User: The target is a DUF3211 domain-containing protein from Sulfolobaceae, and the binder is an 80-residue minibinder.

Target sequence: MLYDLRKIDHKFVELLLEEYFSDNNNVVNDFYIVKIAEDNERKIYRFKVWLFRPTDIRVDGFTGYIYFYRNKVVIKLPIVKEIKLENEFLERIINLFEQIYLRLGRQEIL

Starting design: SPRLKYLEEKQENLIIAQAIVFDLIAEAHNDWREAEYAGDKKKAAEAKARKEAFEIVDEMLFNEFAKTIALITEEKKRLQ

The two are predicted to dock like this:
Amino acid sequence: MLYDLRKIDHKFVELLLEEYFSDNNNVVNDFYIVKIAEDNERKIYRFKVWLFRPTDIRVDGFTGYIYFYRNKVVIKLPIVKEIKLENEFLERIINLFEQIYLRLGRQEIL
Amino acid sequence: SPRLKYLEEKQENLIIAQAIVFDLIAEAHNDWREAEYAGDKKKAAEAKARKEAFEIVDEMLFNEFAKTIALITEEKKRLQ
Repeated sequence: MLYDLRKIDHKFVELLLEEYFSDNNNVVNDFYIVKIAEDNERKIYRFKVWLFRPTDIRVDGFTGYIYFYRNKVVIKLPIVKEIKLENEFLERIINLFEQIYLRLGRQEIL
Repeated sequence: SPRLKYLEEKQENLIIAQAIVFDLIAEAHNDWREAEYAGDKKKAAEAKARKEAFEIVDEMLFNEFAKTIALITEEKKRLQ
């Protein structure tokens, strides 16, 4: 079941980027996210992500744009023209967001 | 639409340009982190200045990208 992904907020985008870029050796150190545009078709955010490796003083950085449509999410990166995120991944992020923020969000309304 | 194709190509080129500038920002950022760890104030100040200079270019490219997105939205409406 697909949700209308245009109704997400910046906290959802943060969780999505953290899960997408993190792996066994890299943890998102910091990110910057700003909404650029929103219309009937799509919601667009710019992101900057810094990845931390515990054994290295240096961090890796990525920048790009993430597009939320009604039923798909696309990441646009400079070398890869675009990445359509898998529906199963998006459903996992939605479920994780609800678990984290609905449990906390009973005290905070978004 | 030749105009829509042009605007979409500009969008892609701006993403590439922003990535190049961001690589320069990331390099300066890491030079700053290394200089701070080493206690080298001169190198840290120089790296911070480079980072800030590149961030200005990044903001200019971001503004142009936002304009391009708005024009794409308008052109898609015109073609309906």

How does this design sit on the target?

Model: It lays two helices across the target's strands and loops. On helix 1, binder Q11, I15 and Q18 lie around target Y65 and Y67, while binder F22, A26 and H29 gather around target W50. Farther along, binder N30, R33, E34 and Y37 meet the target's I57 to V59 loop. On helix 2, binder D58 pairs with target R46 and K48, and binder F62 and F65 cover target I36.

All structures here are computed, and each verdict rests on a predicted interface score, with no affinity measured. Each round is compared with the baseline, the best design so far.

User: What does E34R do to the starting design?

Model: It makes a poorer predicted binder. Binder E34 rests against target R58 and forms a salt bridge with it, whereas the mutant cannot be placed reliably. Swapping an attractive charge pair for two positive side chains probably contributes.

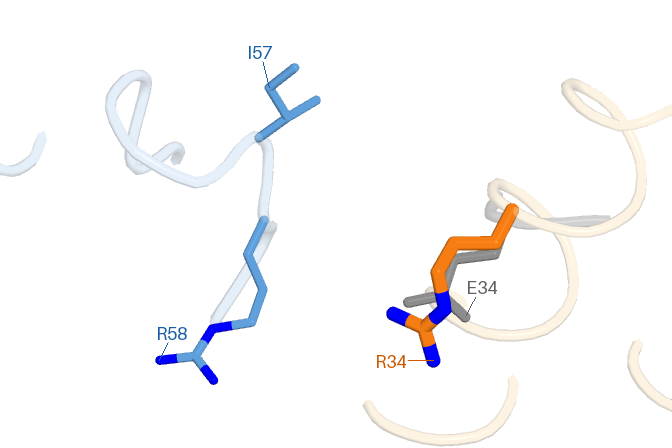
E34R beside target I57 and R58, with the old side chain gray, the new one orange and target residues blue. Each close-up shows one of several predicted models, with close polar atoms joined by dashes; the discussion ignores those that don't recur across predictions.

User: And D31I?

Model: The score is essentially unchanged, so the baseline stays. Binder D31 only grazes target R58, and isoleucine finds no lasting contact, so little is lost or gained.

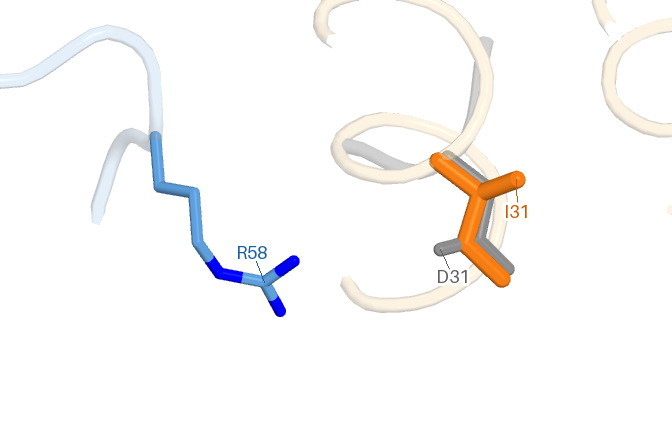
D31I shown with target R58.

User: How does N30D fare?

Model: The modelled interface deteriorates sharply. Binder N30 lies against target R58 and hydrogen-bonds to the backbone of target V59; with aspartate, no dependable pose emerges. The two side chains are nearly the same size, which suggests that the neutral amide matters here.

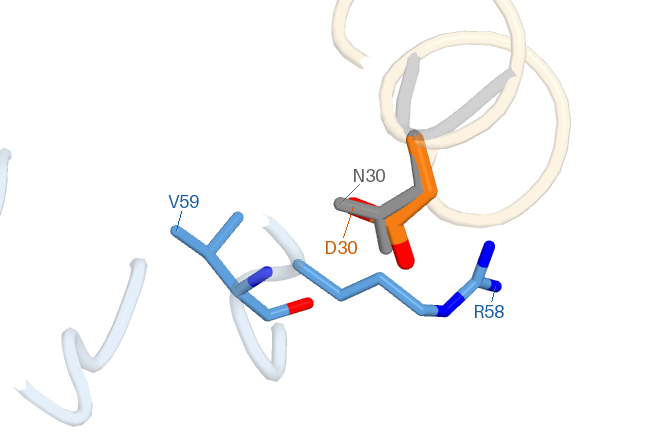
N30D laid onto the earlier design's pose, with target R58 and V59.

User: What about the pair F22W/D58A?

Model: It is inferior by the score. Binder F22 nestles among target K48, W50, G61, F62 and T63, and binder D58 forms salt bridges with target R46 and K48. The mutant's placement is uncertain. Tryptophan adds bulk and alanine removes a charge, but this round cannot separate their effects.

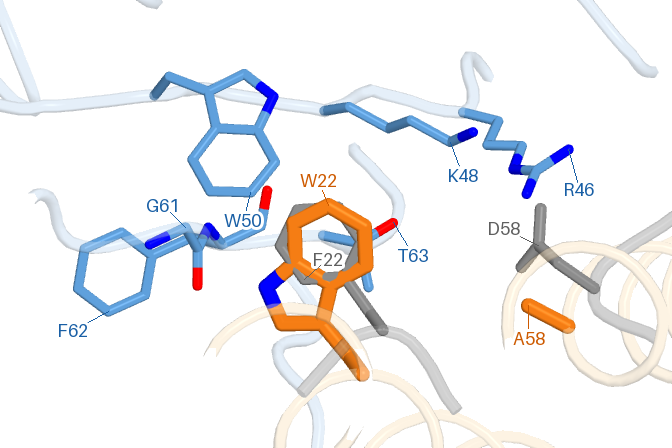
F22W/D58A with target R46, K48, W50, G61, F62 and T63.

User: What happens with E34D?

Model: The modelled interface deteriorates. Aspartate keeps the negative charge that pairs with target R58, yet gives no trustworthy pose. It is one carbon shorter than glutamate, so, taken with E34R, this suggests that the position needs both charge and reach.

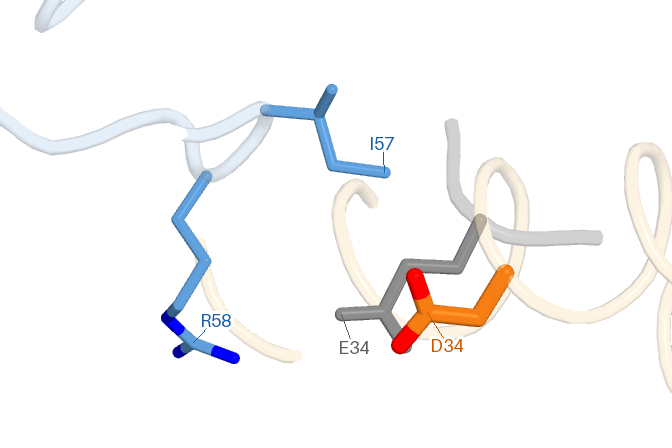
E34D beside target I57 and R58.

User: And A66K, on helix 2?

Model: This is a better predicted binder, and A66K enters the baseline. Alanine and lysine both merely brush target I36, and elsewhere binder I15 loses its packing against target P78. These contacts do not explain the gain.

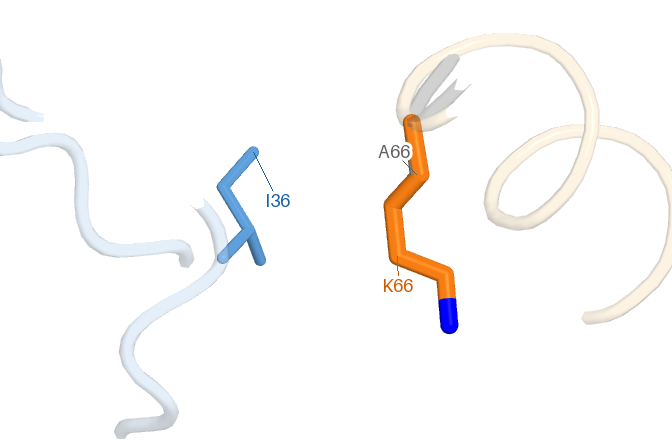
A66K shown with target I36.

User: With K66 in place, what does D58Y do?

Model: It is far inferior by the score. Tyrosine cannot reproduce the salt bridges from binder D58 to target R46 and K48, and the mutant has no reliable placement. A compact acid plausibly suits this positive patch better than an uncharged side chain.

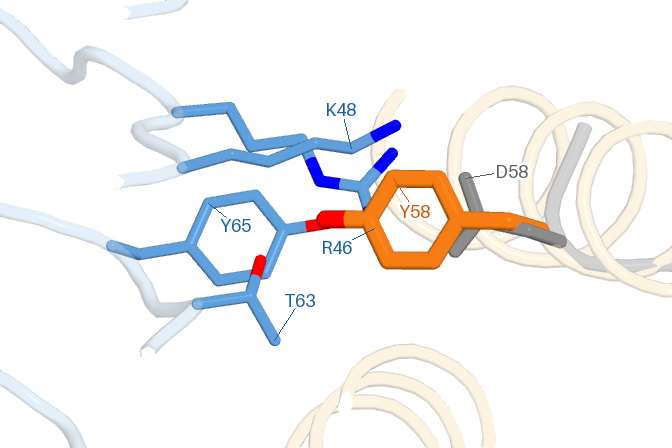
D58Y laid onto the earlier design's pose, with target R46, K48, T63 and Y65.

User: How about F65E?

Model: The result is a much poorer predicted binder. The ring of binder F65 covers target I36 and Y65, while glutamate leaves the pose unresolved. Burying a charge on that largely nonpolar surface would mean shedding water with little compensation.

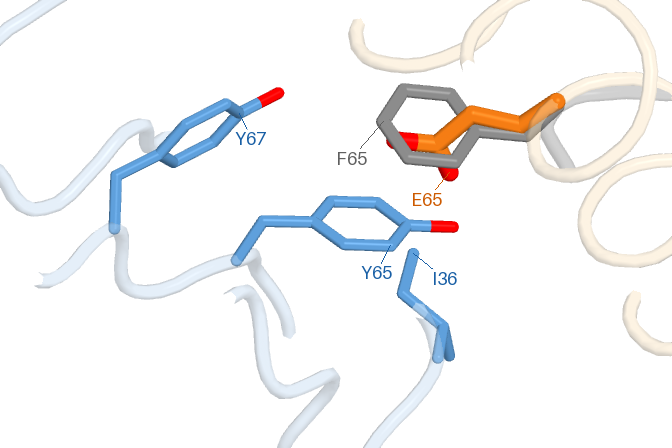
F65E laid onto the earlier design's pose, with target I36, Y65 and Y67.

User: What comes of K42E?

Model: It scores about level and is not carried forward. Neither side chain at binder position 42 holds a contact with the target, which probably explains why reversing the charge matters so little.

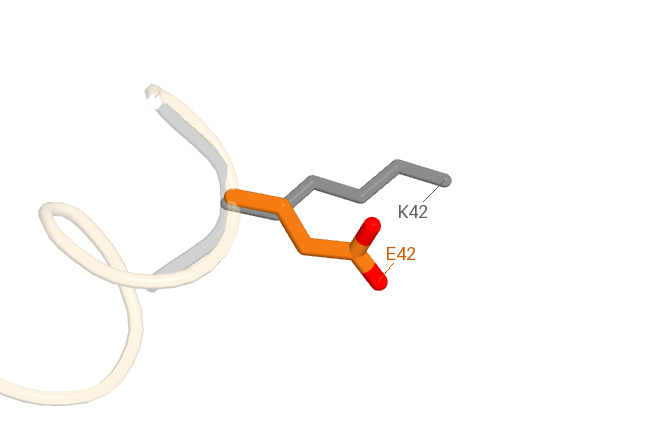
K42E, with no target residue near enough to be drawn.

User: And F22W/Y37R?

Model: The modelled interface deteriorates. Binder W22 keeps the same target neighbours as phenylalanine, and binder R37 rests on target I57 as tyrosine does, but binder E34 loses its packing against target R58. Both pairs containing F22W fare worse, which casts suspicion on tryptophan without isolating it.

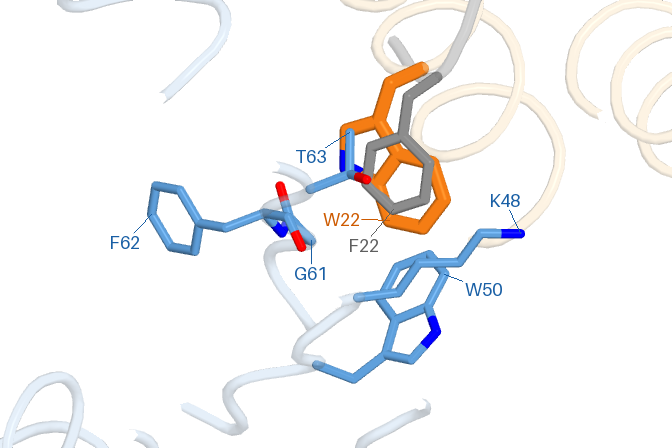
F22W among target K48, W50, G61, F62 and T63.

User: What does Q11E/D23Q give?

Model: The pair is superior by the score, and both mutations join A66K in the baseline. Binder E11 keeps glutamine's hydrogen bond to target Y67 and also packs against that residue. Binder D23 has no stable contact, whereas Q23 lightly touches target G61 and V80. Either mutation, or both, could supply the gain.

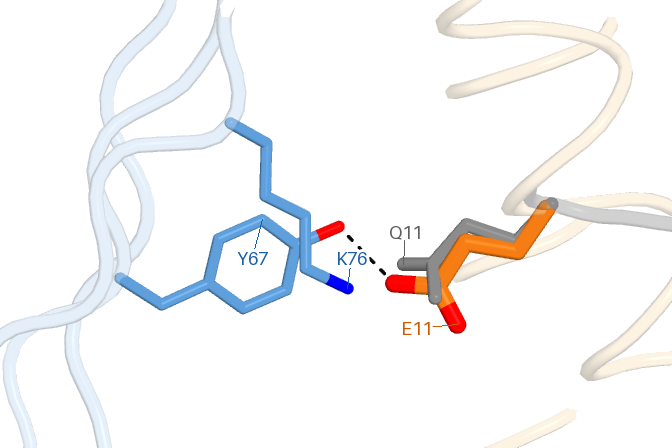
Q11E with target Y67 and K76, the old binder laid onto the new pose.

User: How does Q18M compare with that baseline?

Model: It is a far poorer predicted binder. Methionine still lies against target Y65 but loses glutamine's hydrogen bond to it. New packing of binder R33 on target I57 and V59 does not compensate. The polar tip of glutamine seems to offer something that a similarly sized nonpolar chain cannot.

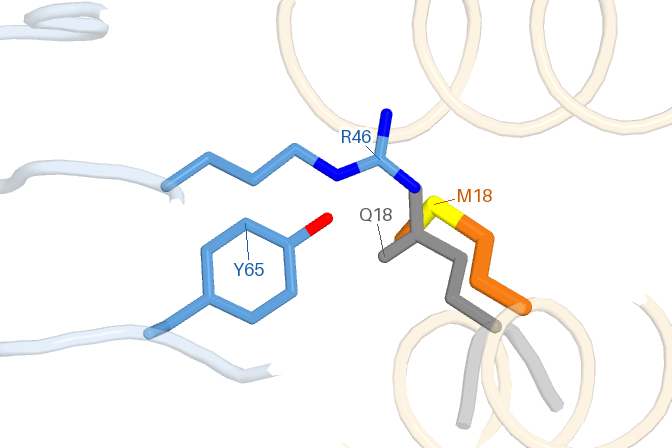
Q18M beside target R46 and Y65.

User: What about N30Y?

Model: The modelled interface deteriorates badly. Asparagine's fit against target R58 and the V59 backbone gives way to an uncertain pose. A large ring probably cannot sit so close to the loop and preserve that hydrogen bond.

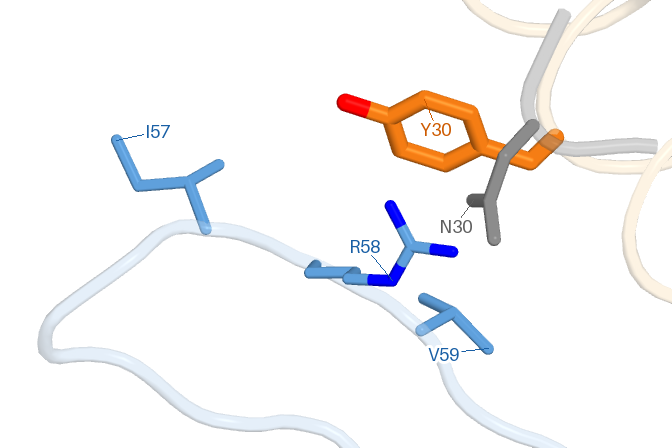
N30Y with target I57, R58 and V59.

User: And N30E?

Model: That too is far inferior by the score. Glutamate could in principle pair with target R58, but no convincing pose results. Its extra length and charge may both disturb the contact that asparagine makes with the backbone of target V59.

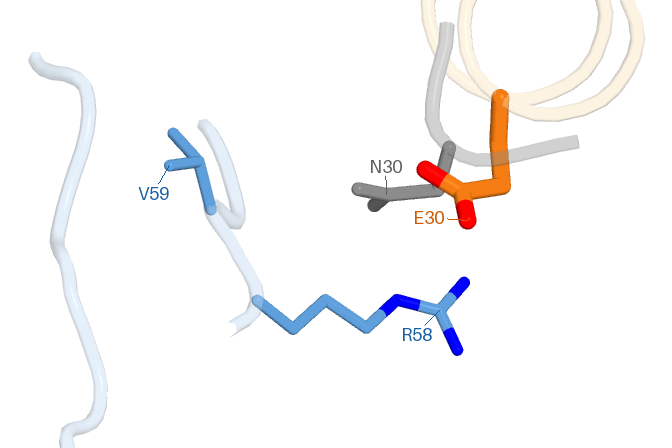
N30E beside target R58 and V59.

User: What does I56M do?

Model: It yields a poorer predicted binder. In this baseline, binder I56 presses on I100 in a target helix. Methionine does not hold that contact, although binder R33 gains packing on target V59. The stiffer, branched isoleucine may fit this nonpolar spot better.

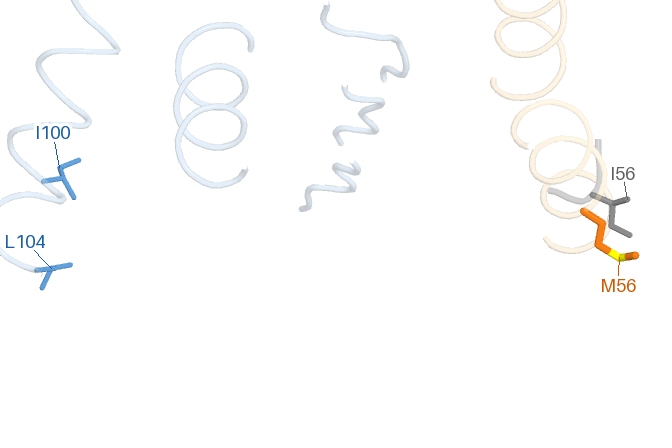
I56M shown with target I100 and L104.

User: How does A26V turn out?

Model: The modelled interface improves, and A26V is carried forward. Alanine touches target W50, while valine also reaches target D60 and G61, apparently filling spare room. Elsewhere, binder Q18 gains a hydrogen bond to target R46, binder E27 a salt bridge with target R58, and binder T73 a hydrogen bond to target R42. Binder K76 also no longer sits near the like charge of target R42. Such scattered changes suggest that the whole binder settles a little differently.

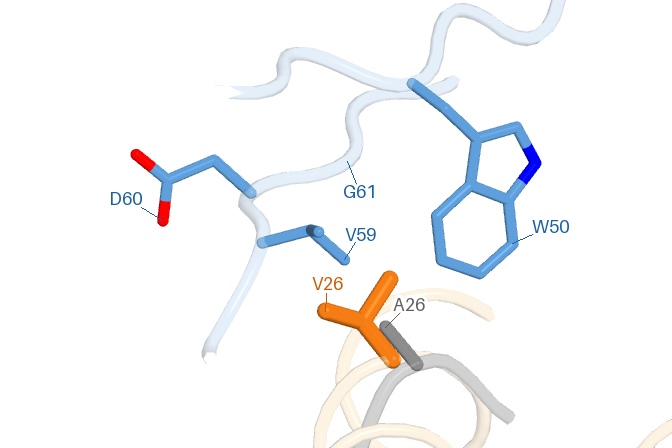
A26V with target W50, V59, D60 and G61.

User: And V26Y at the same position?

Model: It makes a much poorer predicted binder. Of valine's target neighbours, tyrosine keeps only D60. Binder I16 also comes off target P78, and the hydrogen bonds from binder Q18 to target R46 and from binder Q23 to the target G61 backbone disappear. The space seems large enough for valine but too tight for tyrosine.

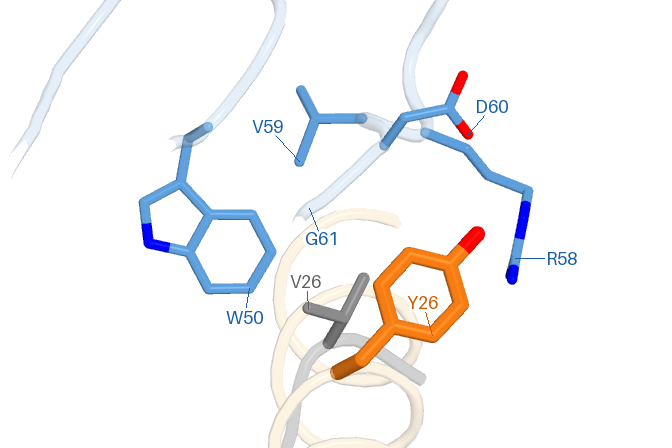
V26Y with target W50, R58, V59, D60 and G61.

User: What does N30D do on the current baseline?

Model: It is inferior by the score, though less severely than before. Aspartate now keeps asparagine's contacts with target R58 and the V59 backbone, and adds a salt bridge to R58. However, binder E27 loses its salt bridge to that arginine, and binder E34 its packing there. The acids may be competing for one partner, so a new salt bridge need not be a net gain.

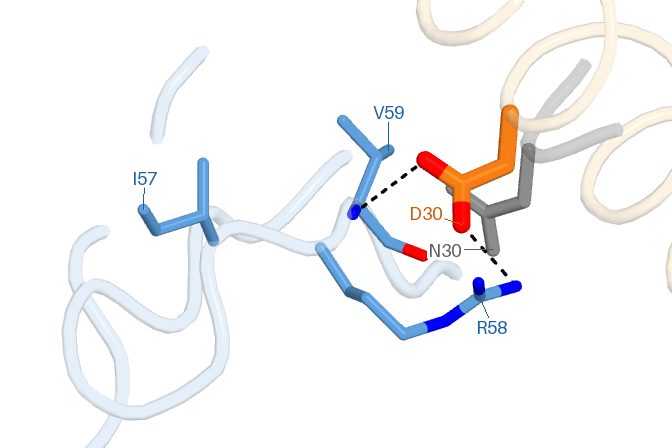
N30D beside target I57, R58 and V59.

User: Which design is best overall?

Model: The one carrying Q11E/D23Q/A26V/A66K. It is a far better predicted binder than the start, and its interface is modelled with confidence.

Final design: SPRLKYLEEKEENLIIAQAIVFQLIVEAHNDWREAEYAGDKKKAAEAKARKEAFEIVDEMLFNEFKKTIALITEEKKRLQ

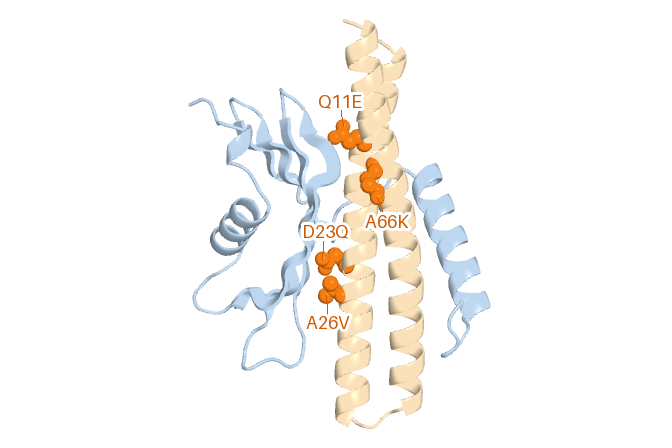
The whole final complex, with the target pale blue, the binder pale orange and side chains that differ from the start as orange spheres.

User: What does this target want from a binder?

Model: The predictions favor closely fitted polar side chains: glutamine at binder 18 for target Y65 and R46, asparagine at binder 30 for the target V59 backbone, glutamate at binder 34 for target R58, and aspartate at binder 58 for target R46 and K48.

They also favor nonpolar side chains of matching shape: binder V26 by target W50, binder F65 over target I36 and Y65, and binder I56 on target I100. Binder F22 is well surrounded, though never varied alone. Binder E11 and Q23 are favored as a pair, and K66 for unclear reasons, while the mutations at binder 31 and 42 make little difference.

The predictions argue against a bulky ring at binder 26, 30 or 58, an acid at 30 or 65, a shorter or positive side chain at 34, and giving up the hydrogen bond at 18.